The target is a DNA-binding XRE family transcriptional regulator from Bacteroidota.

Target sequence: MLFSEKIKQLREERSMPQRLPAAELEIDTATYCKIERGDRRAKRNQVTTLSKIFKVNEEELVVLWLADQIMTLVENDKQVAAKALEIVKQNV

Starting nanobody, numbered sequentially along the chain: EVQLVESGGGLVQPGGSLTLSCAASGSVTSNDDMAWYRQAPGKKRELVAGIDLLDHTNYADSVKGRFTISRDNAKNSVYLQMNSLRAEDTAVYYCAVNTYARPFKRHWGQGTLVTVSS

Here is the predicted structure of the unmutated complex.
């Protein structure tokens, strides 16, 4: 999961324990750990909060968050996924 | 394998200017983010400036208004223009790239020394 790996990188670079972003998200540390492992998908508003915590542009996190969802969507049709994404790119 | 080569470091007087360059080779695209970090003796490595995958820039508070990050996607290069240099800017400066092609990975250069001294 690209989003989860990026969030872990951002937190570790700031020497920040997991309990700090968990508190700002108003969730327990175990739930935050699941988000960072990729076992739970962050909600869209949690992506916004994480961007403020780590002081990064929200959109760079949203791109990765969306990319993970798209990769899951196409995981059983990988041989044609690239063509589908080319069509999508032309229409967005 | 991505390789990063920094250049442009050196000795400069306070108030002077330098331009650092970082050339990336290998599988680097415009979808990858790039950044400059620095590490002074006895201190932890810190972010100086970054360009994210949407070309948005960010800066450490200590360098805002003095440093400018830019990238040239055709050359797979990132630059750091450093103006109004101060003694506290003395550090080894590292180029970093996150690649988002599988797997996600952070790549580091070997570093270039900047010394600001009279």
């Amino acid at each position: 999961m690209l989003f989860s790996e990026k969030i872990k990188q951002l937190r570790e670079e700031r020497s920040m324990p997991q309990r700090l972003p968990a508190a700002e998200l108003e969730i327990d540390t175990a739930t935050y750990c699941k988000i960072e492992r990729g076992d739970r998908r962050a909600k869209r508003n949690q992506v916004t909060t994480l961007s403020k915590i780590f002081k990064v542009n929200e959109e760079e996190l949203v791109v990765l968050w969306l990319a993970d969802q798209i990769m899951t969507l196409v995981e059983n049709d990988k041989q044609v996924a690239a063509k589908a994404l080319e069509i999508v790119k032309q229409n967005v | 394998e991505v390789q990063l080569v920094e250049s442009g470091g050196g000795l400069v007087q306070p108030g002077g200017s330098l331009t650092l360059s970082c050339a990336a080779s290998g599988s680097v695209t415009s979808n990858d983010d790039m950044a400059w970090y620095r590490q002074a003796p006895g201190k932890k490595r810190e972010l100086v400036a970054g360009i994210d995958l949407l070309d948005h820039t960010n800066y450490a508070d200590s360098v805002k208004g003095r440093f400018t990050i830019s990238r040239d996607n055709a050359k797979n290069s990132v630059y750091l223009q450093m103006n109004s240099l101060r003694a506290e800017d003395t550090a080894v400066y590292y180029c970093a790239v996150n690649t988002y092609a599988r797997p996600f990975k952070r790549h580091w250069g070997q570093g270039t020394l900047v010394t600001v001294s009279s």

Every structure and binding outcome here comes from prediction, and none from measurement.

The first mutant carries two changes, D52E in CDR2 and F104D in CDR3. The binder's D52 lies against the like-charged target E60, while its F104 rests on target E5, K6 and Q9. Computed binding goes far down relative to the starting design, which remains the template. The model cannot place the mutant reliably. Trading a ring for an acid near E5 may be costly, but the two changes cannot be judged separately.

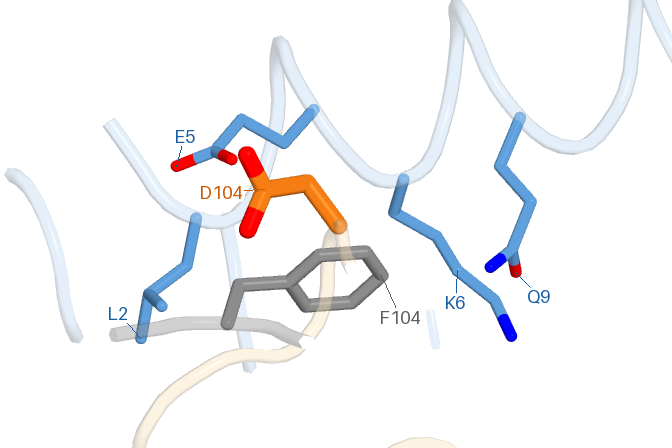
F104D, laid onto the template's pose near target L2, E5, K6 and Q9, with the old side chain gray, the new one orange and target residues blue. Only one of the repeated predictions is pictured each time, with dashes for its possible hydrogen bonds; the text counts only contacts that most of the models share.

N98E changes a CDR3 asparagine that hydrogen-bonds to target Q9. This mutant is far less likely to bind, by the model. No dependable complex emerges, so it is only an inference that a longer, charged side chain fits poorly beside Q9.

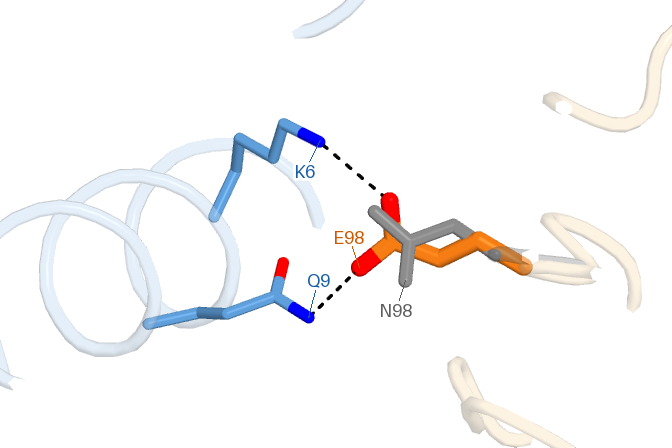
N98E beside target K6 and Q9.

In CDR2, L53H replaces a leucine that sits against V63 and L64 on a target helix. Computed binding drops sharply. The mutant's placement is too uncertain to read contacts from, though a polar imidazole is plausibly a poor partner for these two aliphatic residues.

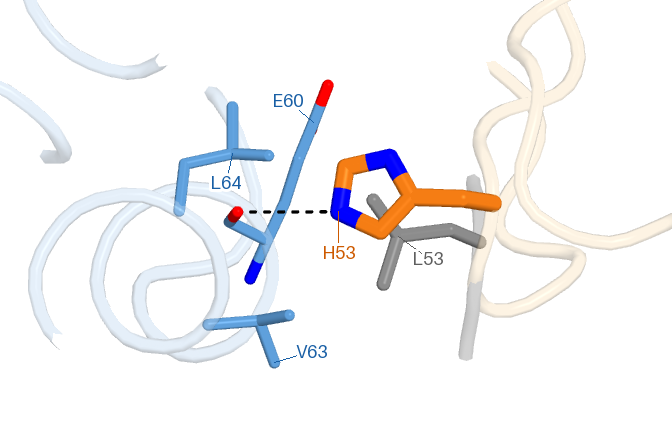
L53H with target E60, V63 and L64.

R106L exchanges a CDR3 arginine that forms a hydrogen bond with target Q9 and a salt bridge with E13. The modelled interface deteriorates. Leucine only grazes those residues, and new packing elsewhere, of binder L53 on target E60 and binder F104 on target L2, apparently does not compensate.

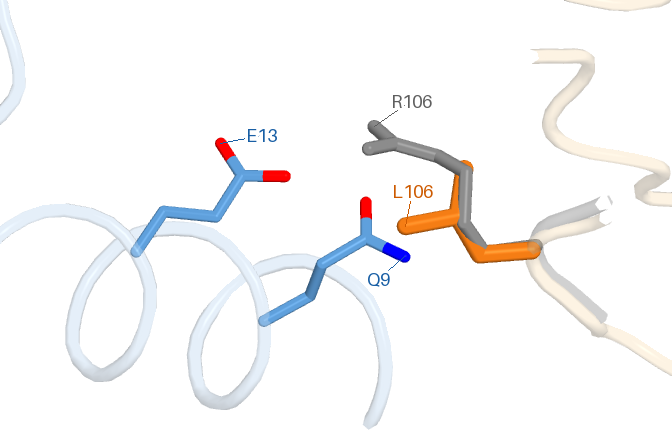
R106L next to target Q9 and E13.

H56Q alters a CDR2 histidine that hydrogen-bonds to N57 in a target loop and leans on both N57 and E59. Computed binding is about level, and the starting design stays as the template. Glutamine hardly reaches N57, but binder D52 picks up a hydrogen bond to it, which may offset the loss.

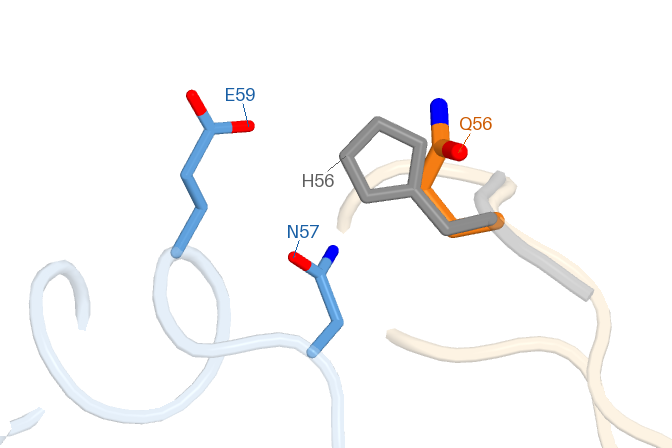
H56Q with target N57 and E59.

The next mutant pairs D52G with L53F in CDR2. The aspartate sits against the acidic target E60, and the leucine against V63 and L64. The modelled interface improves, and this mutant becomes the template. G52 scarcely contacts E60, while F53 covers E60, V63 and L64 and makes a backbone hydrogen bond to E60. Binder L54 gives up V63 for packing and a backbone hydrogen bond with E60, and binder H56 also settles against E60. Removing the acid may let the loop close around E60, and the ring may suit the hydrophobic patch, but neither change is tested alone.

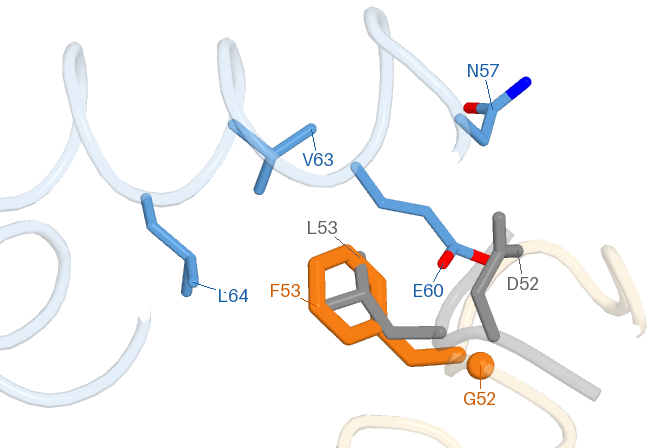
D52G and L53F among target N57, E60, V63 and L64.

R106Q puts a neutral amide in place of the arginine bonded to target Q9 and E13. The mutant is about as likely to bind as the template, by the model, and is not kept. Glutamine holds the Q9 hydrogen bond without the E13 salt bridge, and binder R102 gains contact with target M71. A positive charge at 106 therefore seems dispensable.

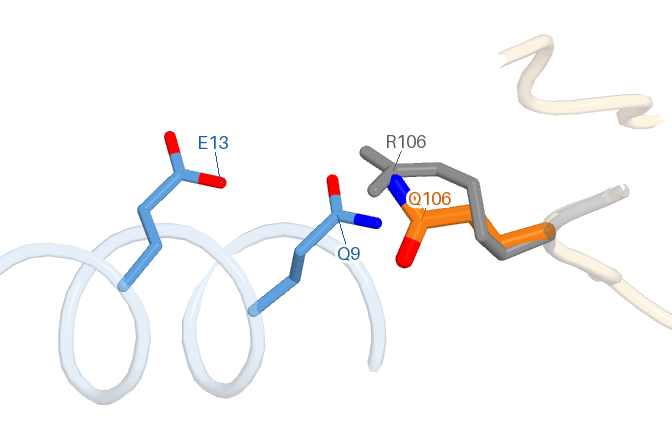
R106Q beside target Q9 and E13.

P103G changes a CDR3 proline that has no consistent contact with the target. Computed binding goes up, and G103 joins the template. The glycine merely brushes target L2, so contacts do not explain the gain. A freer backbone may help the loop settle.

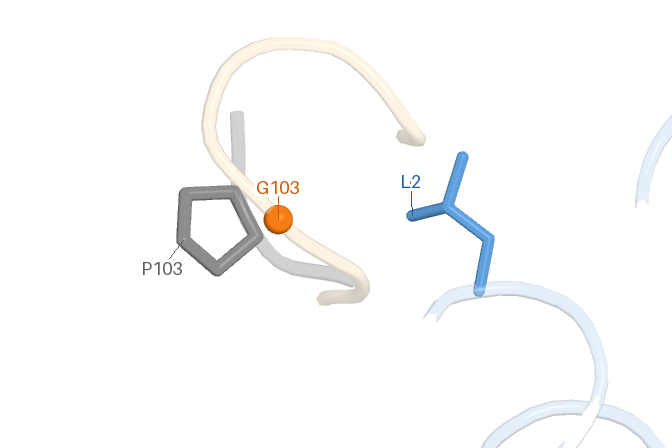
P103G near target L2.

D55G removes a CDR2 side chain that only skims target E60. The modelled interface is essentially as good as before, and the template keeps D55. G55 makes a backbone hydrogen bond to E60 while binder F53 loses its own, which looks like an even exchange.

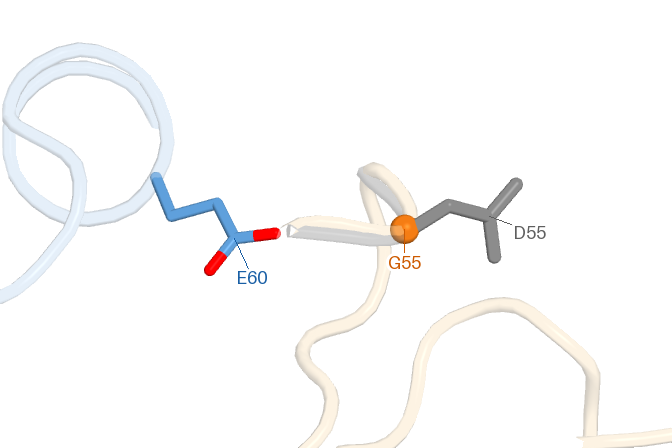
D55G alongside target E60.

F104S substitutes serine for the CDR3 ring lying across target E5, K6 and Q9. By the model, the mutant is less likely to bind. Serine still touches E5 and K6 and adds a backbone hydrogen bond to E5, but it leaves Q9. Binder Y100 now packs and hydrogen-bonds with K6, binder R106 comes near that same positive residue, and binder H56 loses a backbone hydrogen bond to target E60. A small polar group probably cannot replace the ring's broad cover of this helix.

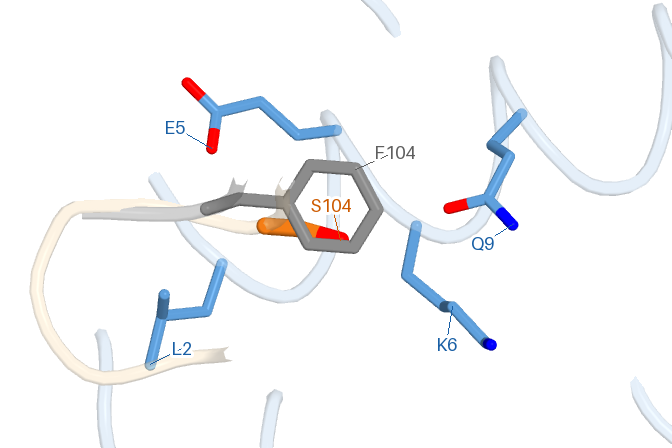
F104S with target L2, E5, K6 and Q9.

F53K places lysine where the binder's phenylalanine contacts target E60, V63 and L64. Computed binding falls steeply, and the model finds no trustworthy arrangement of the pair. Although lysine could in principle pair with E60, this result and L53H both suggest that hydrophobic contact with V63 and L64 matters more here.

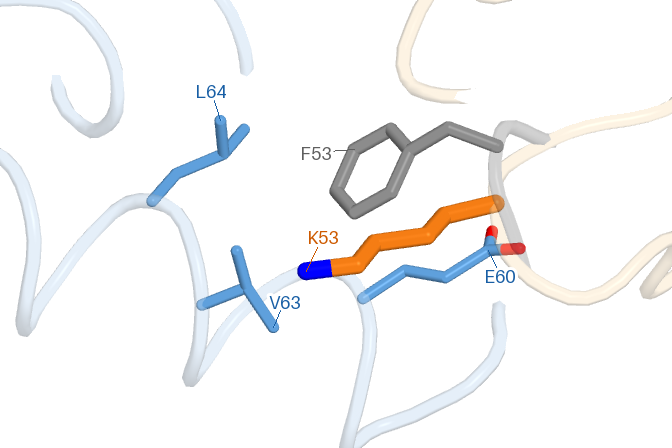
F53K, laid onto the template's pose, with target E60, V63 and L64.

In CDR1, D33N neutralizes an aspartate that forms a salt bridge with target K6 and also lies close to the acidic E60. The modelled interface deteriorates. Asparagine makes only marginal contact with either. As the two side chains are similar in size, the likely cause is the lost ion pair, which seems to outweigh any relief from repulsion by E60.

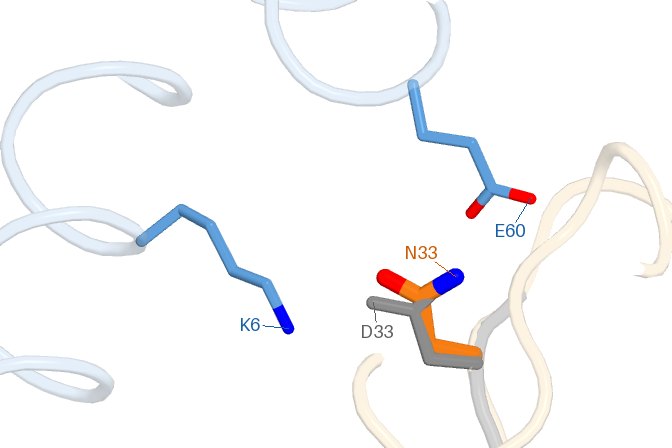
D33N with target K6 and E60.

L54N changes the CDR2 leucine that rests on target E59 and E60 and has a backbone hydrogen bond to E60. Computed binding goes down. Asparagine hydrogen-bonds to E59 in place of those contacts, while binder F53 slips off target L64 and binder H56 loses its backbone bond to E60. The leucine's packing may help seat the whole loop.

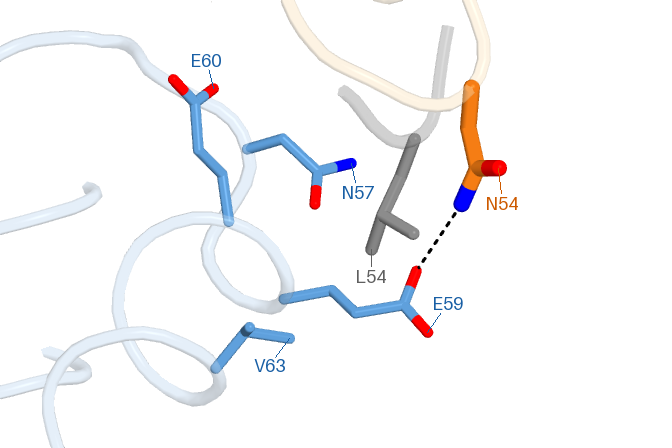
L54N among target N57, E59, E60 and V63.

N98S shortens the CDR3 residue that hydrogen-bonds to target Q9. Computed binding holds steady, and N98 stays in the template. Serine makes the same bond, and binder R106 adds packing against Q9. Taken with N98E, this suggests that the position suits a compact, neutral polar group.

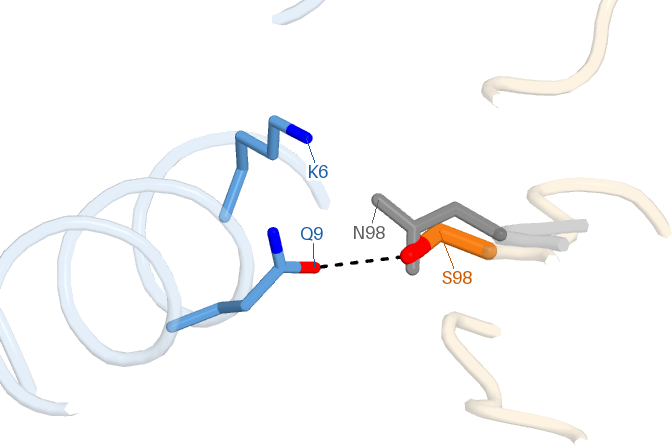
N98S beside target K6 and Q9.

R106F replaces an arginine that, in the current template, hydrogen-bonds to target Q9 but no longer bridges to E13. The mutant is more likely to bind, by the model, and is carried forward. Phenylalanine only brushes Q9, and over in CDR2, binder D55 gains a backbone hydrogen bond to target E60. The ring's own contacts do not account for the gain, so its effect may be indirect.

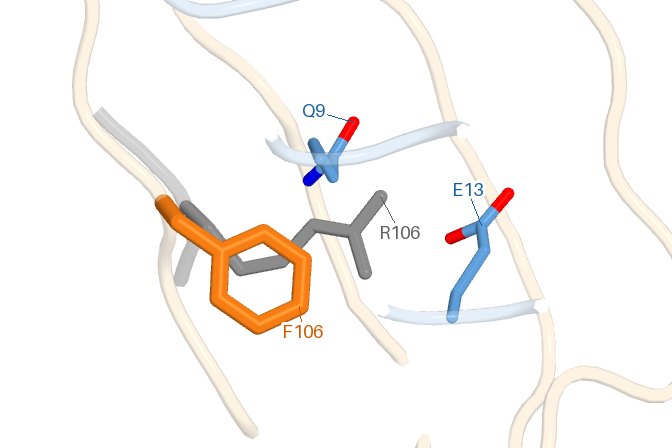
R106F near target Q9 and E13.

Y100W and F106L come together in CDR3. The tyrosine lies against target L2 and L64, and the phenylalanine has only glancing contact with Q9. The modelled interface deteriorates. W100 keeps L2 and L64 and adds K6, while L106 stays at the fringe of Q9. However, binder F104 loses its packing on K6 and Q9, and binder D55 loses its bond to target E60. The larger indole may crowd F104, though the change at 106 could equally be responsible.

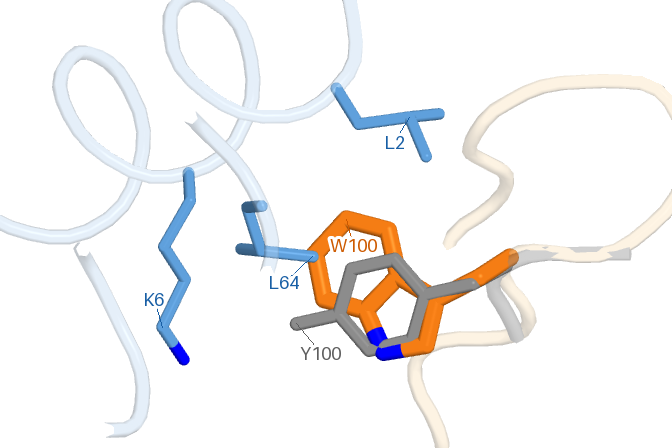
Y100W with target L2, K6 and L64.

Another mutant combines G52H and H56N in CDR2. The glycine hardly meets target E60, whereas H56 packs and hydrogen-bonds with both N57 and E60, the E60 bond involving the backbone. Computed binding goes far down. H52 now presses on E60 and hydrogen-bonds to it, N56 retains only packing on N57, and the backbone bonds from binder positions 54, 55 and 56 to E60 disappear. In the framework, Y37 replaces L47 in packing on target E13. A bulky residue at 52 may keep E60 from the loop backbone, but its effect is not separated from that of H56N.

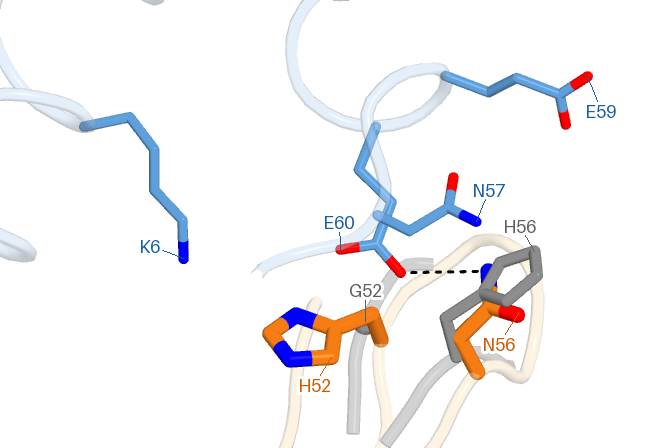
G52H and H56N among target K6, N57, E59 and E60.

D33E and F104I change the binder's salt-bridge partner for target K6 and the ring that spans E5, K6 and Q9. By the model, this mutant is much less likely to bind. E33 keeps the salt bridge but sits near the like charge of target E60. I104 contacts L2, E5 and K6, with a backbone hydrogen bond to E5, and misses Q9. Binder L47 loses target E13, and binder D55 loses its bond to E60. Repulsion from the longer acid and loss of the flat ring are both plausible causes.

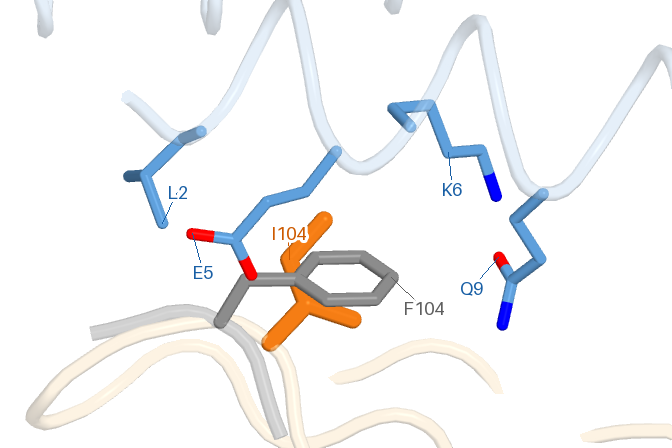
F104I beside target L2, E5, K6 and Q9.

H56Q is tried again, now on a template whose histidine packs and hydrogen-bonds with target N57 and E60. Computed binding is about unchanged, and H56 stays. Glutamine reproduces the histidine's contacts, although binder D55 loses its backbone bond to E60. Either polar side chain appears able to serve here.

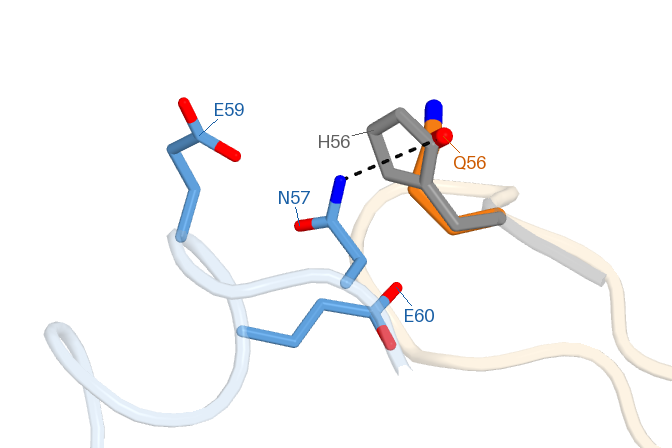
H56Q with target N57, E59 and E60.

The best design of the series carries D52G, L53F, P103G and R106F. By the model, it is far more likely to bind than the starting design, and its interface is predicted with confidence.

Final sequence: EVQLVESGGGLVQPGGSLTLSCAASGSVTSNDDMAWYRQAPGKKRELVAGIGFLDHTNYADSVKGRFTISRDNAKNSVYLQMNSLRAEDTAVYYCAVNTYARGFKFHWGQGTLVTVSS

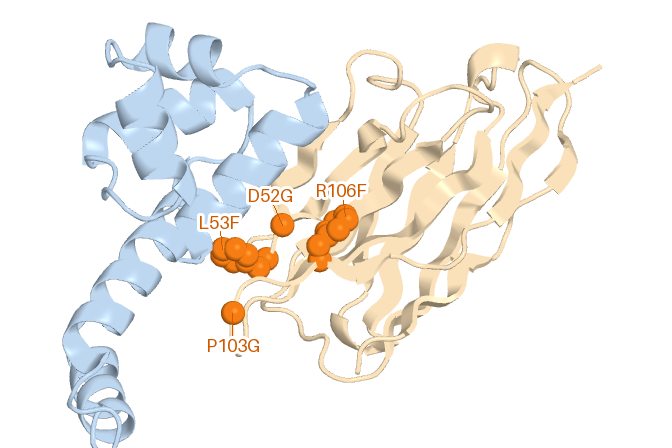
The whole final complex, with the target pale blue, the binder pale orange and side chains that differ from the start as orange spheres.

The predictions favor a binder that engages two helical stretches of this target. Around target E60, V63 and L64, they favor a CDR2 with glycine at 52 together with phenylalanine at 53, leucine at 54, and backbone hydrogen bonds to E60 from positions 54 to 56. Histidine or glutamine at 56 suits the neighbouring target N57. Along the helix from target L2 to E13, they favor aspartate at 33 to pair with K6, asparagine or serine at 98 to hydrogen-bond with Q9, and phenylalanine at 104 across E5, K6 and Q9. Binder Y100 spans target L2 and L64, and framework Y37 and L47 meet E13. Glycine at 103 and phenylalanine at 106 raise computed binding with little direct contact.

The predictions disfavor polar or charged residues at 53, asparagine at 33 or 54, glutamate at 98, serine at 104 and leucine at 106. Larger residues at 52, glutamate at 33, tryptophan at 100 and aspartate or isoleucine at 104 also look unfavorable, though each is seen only alongside another change.